The target was the ribosomal silencing factor RsfS.

Target sequence: MQNEELVQLAVAALEDMKAKDITVIDVRGKTSVTDFMVIASGTSSRHVKSLADNVLEKVKEQGVRPIGSEGLDSGEWALLDLGDVVVHAMQVATRQFYDLERLWQGAEQSRAQHGGTQGYEPPDFDKE

Starting nanobody binder, numbered sequentially along the chain: QVQLVESGGGLVQPGGSLRLSCAASGSNFSSRVMGWYRQAPGKQRELVAHINTRGNTRYADSVKGRFTISRDNAKNTVYLQMNSLKPEDTAVYYCNEDEMFRLVRRVLGLPTFDSWGQGTQVTVSS

This is the structural model for those sequences.
Amino acid sequence: MQNEELVQLAVAALEDMKAKDITVIDVRGKTSVTDFMVIASGTSSRHVKSLADNVLEKVKEQGVRPIGSEGLDSGEWALLDLGDVVVHAMQVATRQFYDLERLWQGAEQSRAQHGGTQGYEPPDFDKE
Amino acid sequence: QVQLVESGGGLVQPGGSLRLSCAASGSNFSSRVMGWYRQAPGKQRELVAHINTRGNTRYADSVKGRFTISRDNAKNTVYLQMNSLKPEDTAVYYCNEDEMFRLVRRVLGLPTFDSWGQGTQVTVSS
């Protein structure tokens, strides 16, 4: 399945279960191991779990085998590694606390400015 | 390479206080969600507190109201102020990047802190 089709499938599965604030981040060029990050909010641990379970169900119905999942039992933050797409279903407060969009922009920008170490250029991190 | 060095542990009476420090060497400290963890003998390592890049904090229920995590990005240091200590707080305390944040970085092929420091022992006994 093409990675854009996988994104659309994951987004549709999240919408089915009334996810809030679905955001798709293109990370091609920022890492070589995945293409897109999909982030969505749930209103409770139960809602987060149902979001993640439906994504897993819908991708498996289309023959996609998830590489892994974490956090389904707690429902605070479920992470689904689908290979070309990584899905995060998070409670609103947890999503705000972690601010995953900052992971990419601040770190990559600082690395490029400072040339990297080992892993890389700036004082802020990498594909280390 | 990032190294994490914990300090400030010791032996205290119940009700006492200690302040732990964690010095990080290397780059990008200010962009990391950092945490304090503890491991009592025979138990799994557990998150005690974590602090995001903006200084917002979250705590385990068992320490809420007694412990305060803070950071000084200019010194690449994370602190844990521990008040009203109880025997149940006896453990080796470690700092590291938040484990869930680290997992996200690993899944995305970004560098992670794969090693723990030696930790600092806190013993609360009469």

All structures and binding outcomes below were predicted from computed models of the interface, and none was measured.

## Design 1: p.Arg32Asn

The edit p.Arg32Asn replaced a binder CDR1 arginine that had no stable contact with the target. Versus the starting incumbent, the variant was predicted to bind about equally well. The pose shifted, but asparagine also made no lasting contact, suggesting that the charge here mattered little. The edit was not kept.

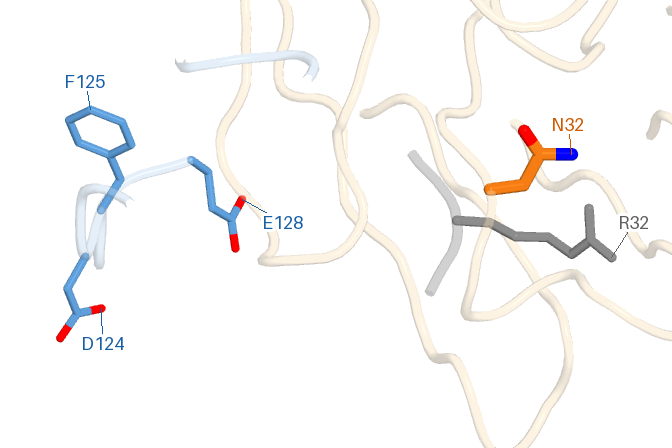
The p.Arg32Asn site is shown with target Asp124, Phe125 and Glu128, with the old side chain in gray, the new one in orange and target residues in blue. Each close-up shows one of several predicted models, with close polar atoms joined by dashes; only those that persist from model to model count as bonds in the text.

## Design 2: p.Val33Ile

The edit p.Val33Ile enlarged a CDR1 valine that rested against Phe97 and Tyr98 in a target helix. With this edit, predicted engagement with the target was enhanced. Isoleucine kept those aromatic partners, and binder Met100 gained contact with target Tyr98. The extra methylene probably filled the space beside the rings more closely. This design became the incumbent.

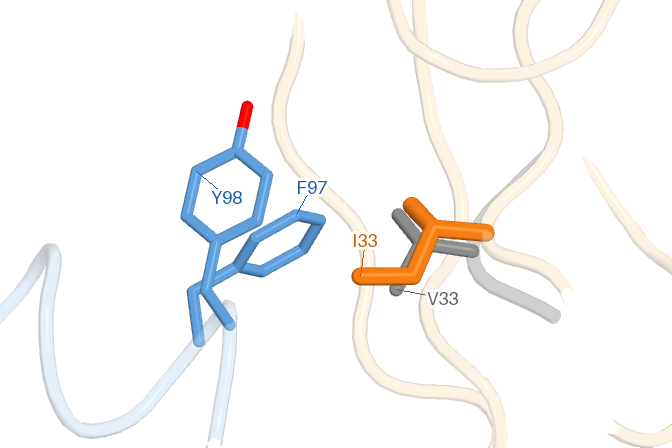
The p.Val33Ile site is shown with target Phe97 and Tyr98.

## Design 3: p.Met100Lys

In CDR3, p.Met100Lys replaced a methionine lying against target Glu70, Trp77 and Tyr98. Predicted binding was essentially unchanged. Lysine retained the aromatic contacts but lost Glu70, forming no salt bridge with it. Its long aliphatic stem probably stood in for methionine against the rings. The incumbent remained.

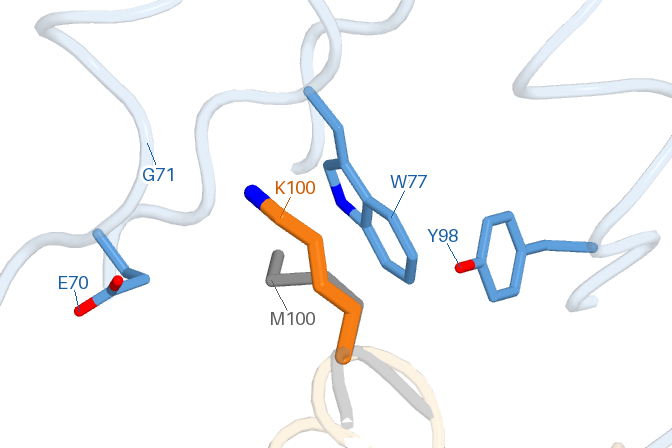
The p.Met100Lys site is shown with target Glu70, Trp77 and Tyr98.

## Design 4: p.Arg58Lys and p.Pro111Arg

This design paired p.Arg58Lys in CDR2 with p.Pro111Arg in CDR3. Binder Arg58 had formed a salt bridge with target Glu76, hydrogen-bonded to Thr94 and lain against Phe97, while binder Pro111 had no persistent partner. Versus the incumbent, the variant was predicted to be the weaker binder.

In a shifted pose, binder Lys58 kept only the Phe97 contact, and Arg111 found no steady partner. Lysine may have lacked the reach and bonding geometry of arginine, although losing the rigid proline could also have contributed. Neither edit was kept.

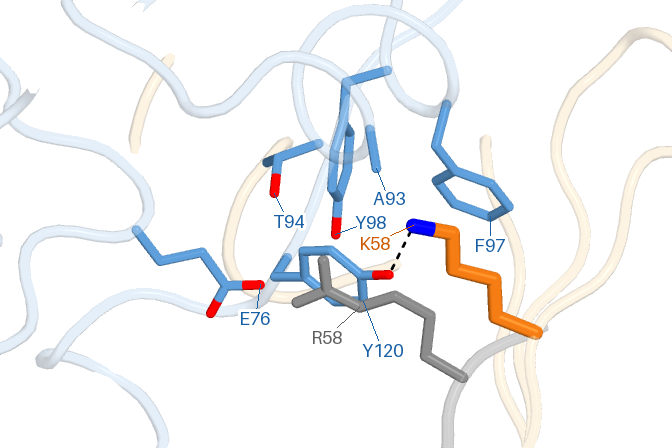
The p.Arg58Lys site is shown with target Glu76, Thr94 and Phe97.

## Design 5: p.Arg58Phe and p.Asp98Phe

The edits p.Arg58Phe and p.Asp98Phe put aromatic rings at charged binder positions. Arg58 had engaged target Glu76, Thr94 and Phe97, and the CDR3 aspartate had touched and hydrogen-bonded to target Tyr98. With these edits, modelled engagement was severely impaired.

No reliable pose emerged, so new contacts could not be assigned. Phenylalanine could supply neither the salt bridge nor the side-chain hydrogen bonds, a plausible but unconfirmed explanation. Both edits were discarded.

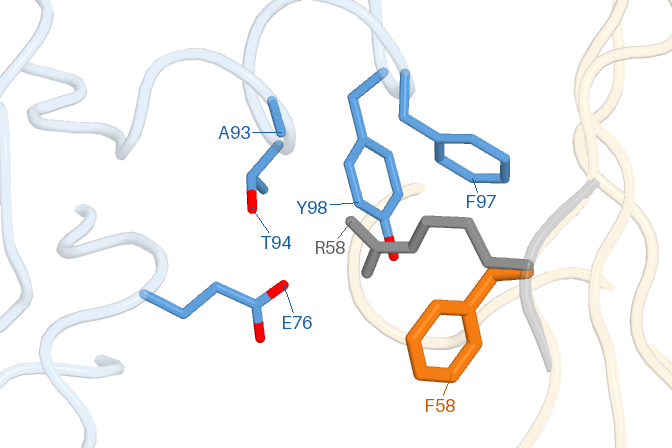
The p.Arg58Phe variant is overlaid on the earlier design's pose, with target Glu76, Thr94 and Phe97.

## Design 6: p.Leu108His

The edit p.Leu108His replaced a CDR3 leucine that contacted target Met37 and Trp104 and hydrogen-bonded through its backbone to target Thr31. Predicted binding was greatly improved.

The pose shifted, and histidine preserved those interactions while adding a hydrogen bond to target Thr34 and packing against Thr34 and Val86. Its flat, polar ring appeared to suit a site where a threonine-bearing loop met hydrophobic side chains. This design became the incumbent.

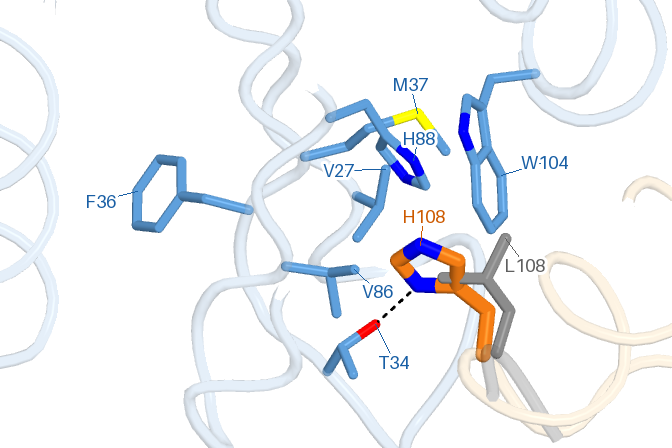
The p.Leu108His site is shown with target Thr34, Met37, Val86 and Trp104.

## Design 7: p.Arg58His and p.Val107Tyr

This design combined p.Arg58His with p.Val107Tyr. Binder Arg58 had contacted target Glu76, Thr94 and Phe97, while Val107 in CDR3 had rested on Val86 in a target strand. Versus the incumbent, the variant was expected to bind more weakly.

Binder His58 retained only Phe97. Tyr107 left target Val86 for Glu70, Leu79 and Asp81, hydrogen-bonding to Glu70. As the pose moved, binder His108 gained a hydrogen bond to target His88, but binder Leu103, Arg105 and His108 lost packing against target Leu79, Leu103 and Thr34, respectively. The missing salt bridge, crowding by tyrosine or both could have been responsible. The incumbent stood.

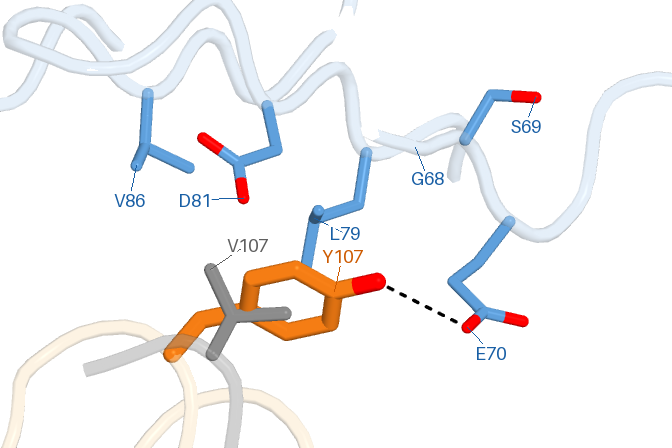
The p.Val107Tyr site is shown with target Glu70, Leu79, Asp81 and Val86.

## Design 8: p.Asn28Asp and p.Ser31Gly

The edits p.Asn28Asp and p.Ser31Gly altered CDR1 residues that had no sustained target contact. With both in place, predicted engagement was preserved. Neither new residue engaged the target, which probably explained why the added charge and flexibility made little difference. They were not carried forward.

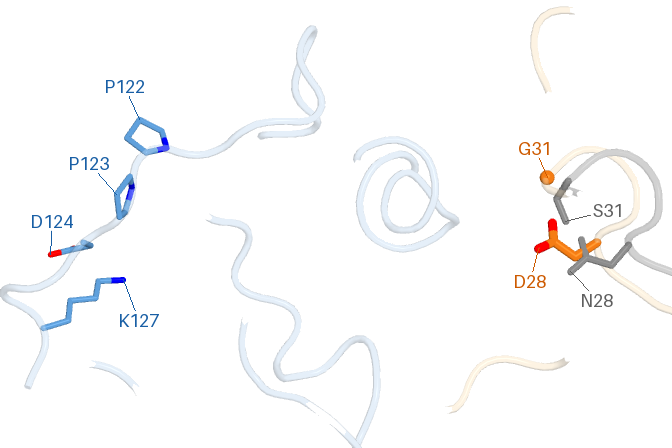
The p.Asn28Asp and p.Ser31Gly sites are shown with target Pro122, Pro123, Asp124 and Lys127.

## Design 9: p.Asn56Ile and p.Phe101Met

This design joined p.Asn56Ile in CDR2 with p.Phe101Met in CDR3. The asparagine had only grazed target Phe97, and the phenylalanine had lain against target Tyr98 and Leu103. Computed binding was improved.

In the adjusted pose, binder Ile56 packed against Phe97, while Met101 kept Tyr98 and exchanged target Leu103 for Leu100. Binder Val107 also reached target Asp81. A nonpolar side chain beside Phe97 and a more flexible one near the leucines may each have helped, but their effects were not separated. Both edits entered the incumbent.

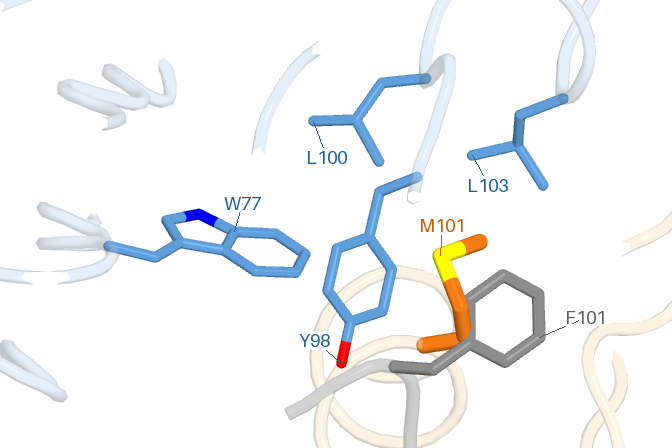
The p.Phe101Met site is shown with target Tyr98, Leu100 and Leu103.

## Design 10: p.Met100Phe and p.Val107Trp

The edits p.Met100Phe and p.Val107Trp enlarged CDR3 side chains. Binder Met100 had touched target Glu70, Trp77 and Tyr98, and binder Val107 had touched target Asp81 and Val86. Versus the incumbent, the variant was predicted to be a much weaker binder.

Binder Phe100 lost Glu70, and Trp107 moved off Val86 to lie against target Gly68, Leu79 and Asp81. The pose changed, and binder His108 bonded to target His88, but packing was lost between binder Leu103 and target Leu79 and between His108 and target Thr34. Similar changes had accompanied tyrosine at 107, suggesting that large rings there displaced the loop, although Phe100 may have shared the blame. Neither edit was kept.

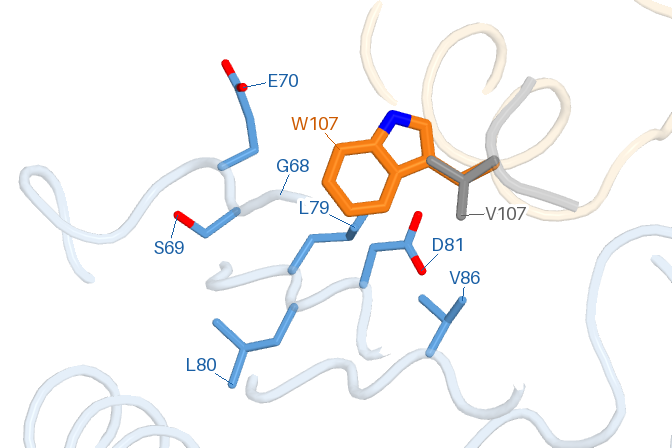
The p.Val107Trp site is shown with target Gly68, Leu79, Asp81 and Val86.

## Design 11: p.Asn52Leu and p.Asp98Leu

This design combined p.Asn52Leu in CDR2 with p.Asp98Leu in CDR3. Binder Asn52 had hydrogen-bonded to the backbone of target Phe97 and binder Asp98 to target Tyr98, each also packing against its partner. With these edits, predicted engagement was sharply reduced.

The leucines kept the packing but not the hydrogen bonds. In the altered pose, binder Ile33 and His50 lost Phe97, and binder Thr53 lost its bond to target Arg102. New links from binder His50 to target Tyr98 and binder Met100 to target Leu79 apparently did not compensate. The original polar groups probably helped position the binder on the helix. The incumbent was retained.

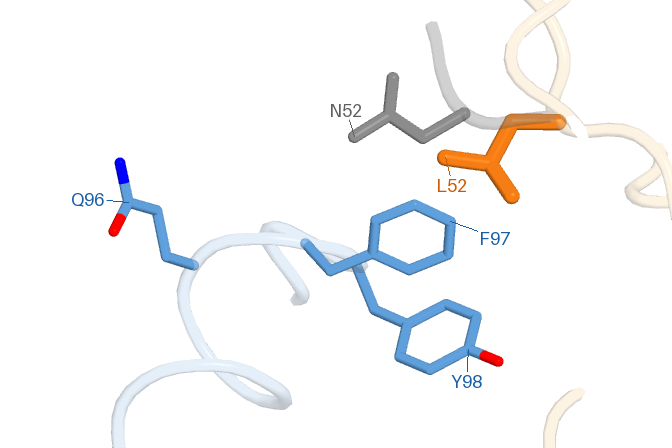
The p.Asn52Leu site is shown with target Gln96, Phe97 and Tyr98.

## Design 12: p.Leu110Arg

The edit p.Leu110Arg replaced a CDR3 leucine seated against target Leu103 and Trp104. Modelled binding was impaired. Arginine kept those contacts and hydrogen-bonded to the backbone of target Lys30, but the pose shifted and binder Met100 lost target Glu70. A charged side chain probably suited this hydrophobic patch less well. The edit was dropped.

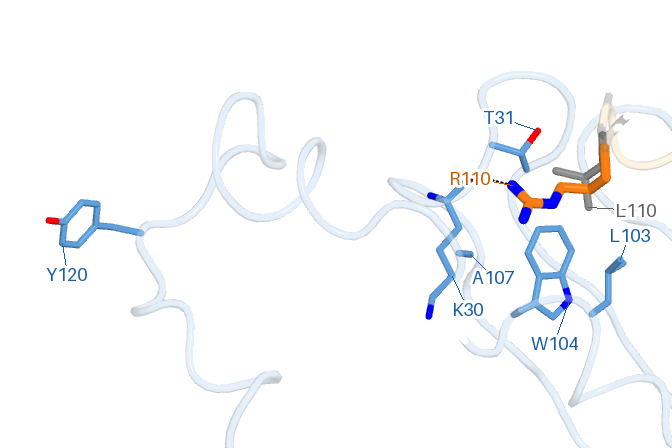
The p.Leu110Arg site is shown with target Lys30, Leu103 and Trp104.

## Design 13: p.Gly109Arg

The edit p.Gly109Arg added a side chain where CDR3 had only brushed target Thr31 and Val33. Versus the incumbent, the variant was predicted to bind less well. Arginine packed against target Val33 and formed a salt bridge with target Asp126, so the contacts did not explain the result. The loop may have needed the backbone freedom of glycine. The incumbent remained.

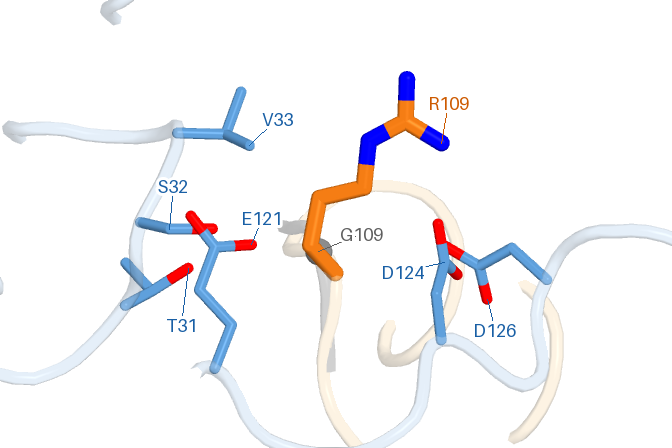
The p.Gly109Arg site is shown with target Thr31, Val33 and Asp126.

## Design 14: p.Asp114Ser

The edit p.Asp114Ser removed a charge from a CDR3 position with no regular target partner. With this edit, expected engagement was maintained. Serine likewise stayed clear of the target, consistent with a position outside the interface. The edit was not adopted.

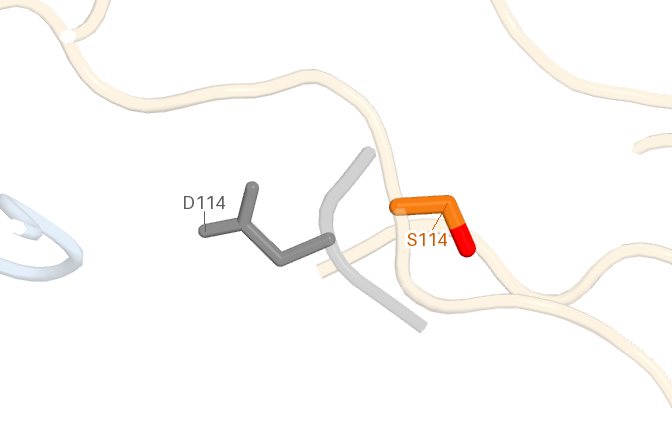
The p.Asp114Ser site is shown with the old binder overlaid on the new pose and no target residue near enough to draw.

## Design 15: p.Thr57Gly

The edit p.Thr57Gly removed a CDR2 side chain at a position that only skimmed target Phe97. Predicted binding was about the same. Glycine remained marginally in contact, while the pose shifted and binder Ile56 lost its packing against Phe97. This edge of the interface seemed to tolerate some loosening. The edit was not kept.

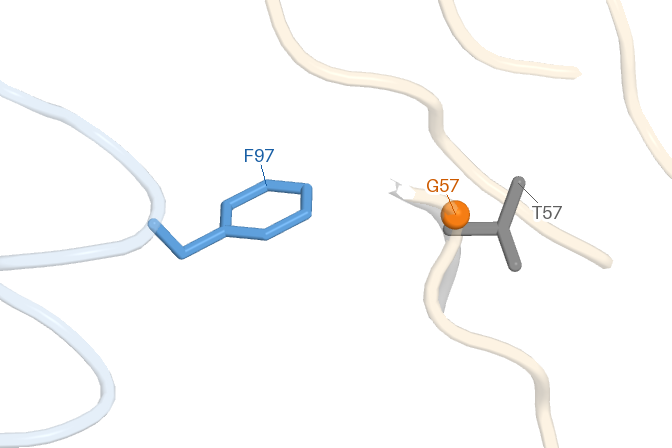
The p.Thr57Gly site is shown with target Phe97.

## Final design and target preferences

The best design overall was design 9, which carried p.Val33Ile, p.Asn56Ile, p.Phe101Met and p.Leu108His. It had a confidently modelled interface and was predicted to bind far better than the starting nanobody.

Final sequence: QVQLVESGGGLVQPGGSLRLSCAASGSNFSSRIMGWYRQAPGKQRELVAHINTRGITRYADSVKGRFTISRDNAKNTVYLQMNSLKPEDTAVYYCNEDEMMRLVRRVHGLPTFDSWGQGTQVTVSS

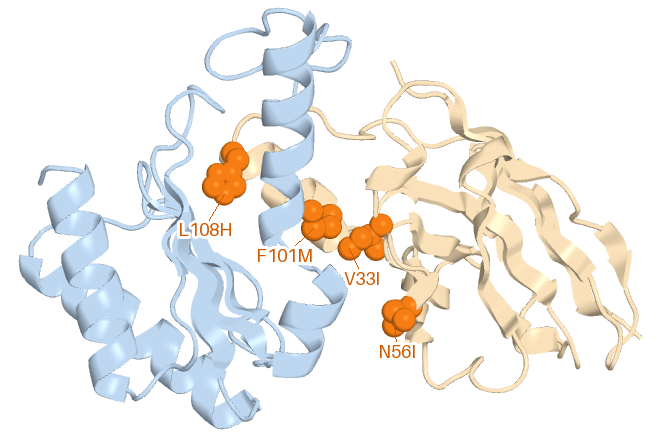
The whole final complex is shown with the target in pale blue, the binder in pale orange and the side chains that differ from the start as orange spheres.

Around target Phe97 and Tyr98, the predictions favored nonpolar packing from binder Ile33 and, as a pair, Ile56 and Met101. They also favored keeping the surrounding polar anchors: binder Asn52 to the Phe97 backbone, Asp98 to Tyr98 and Arg58 to target Glu76, although these were only tested in combined edits. Binder Thr53 and Arg54, never varied, bonded to target Arg102 and Asp99, respectively.

Along the target's strands and neighboring surface, the predictions favored a slender side chain at binder position 100, a small hydrophobic one at 107, glycine at 109 and leucine at 110, with the untested Leu103 and Val104 adding packing. The largest predicted gain came from histidine at 108, which both packed and hydrogen-bonded beside target Thr34. The predictions argued against replacing polar anchors with hydrophobic residues, placing large rings at 107 or introducing arginine at 109 or 110, even where new polar contacts formed.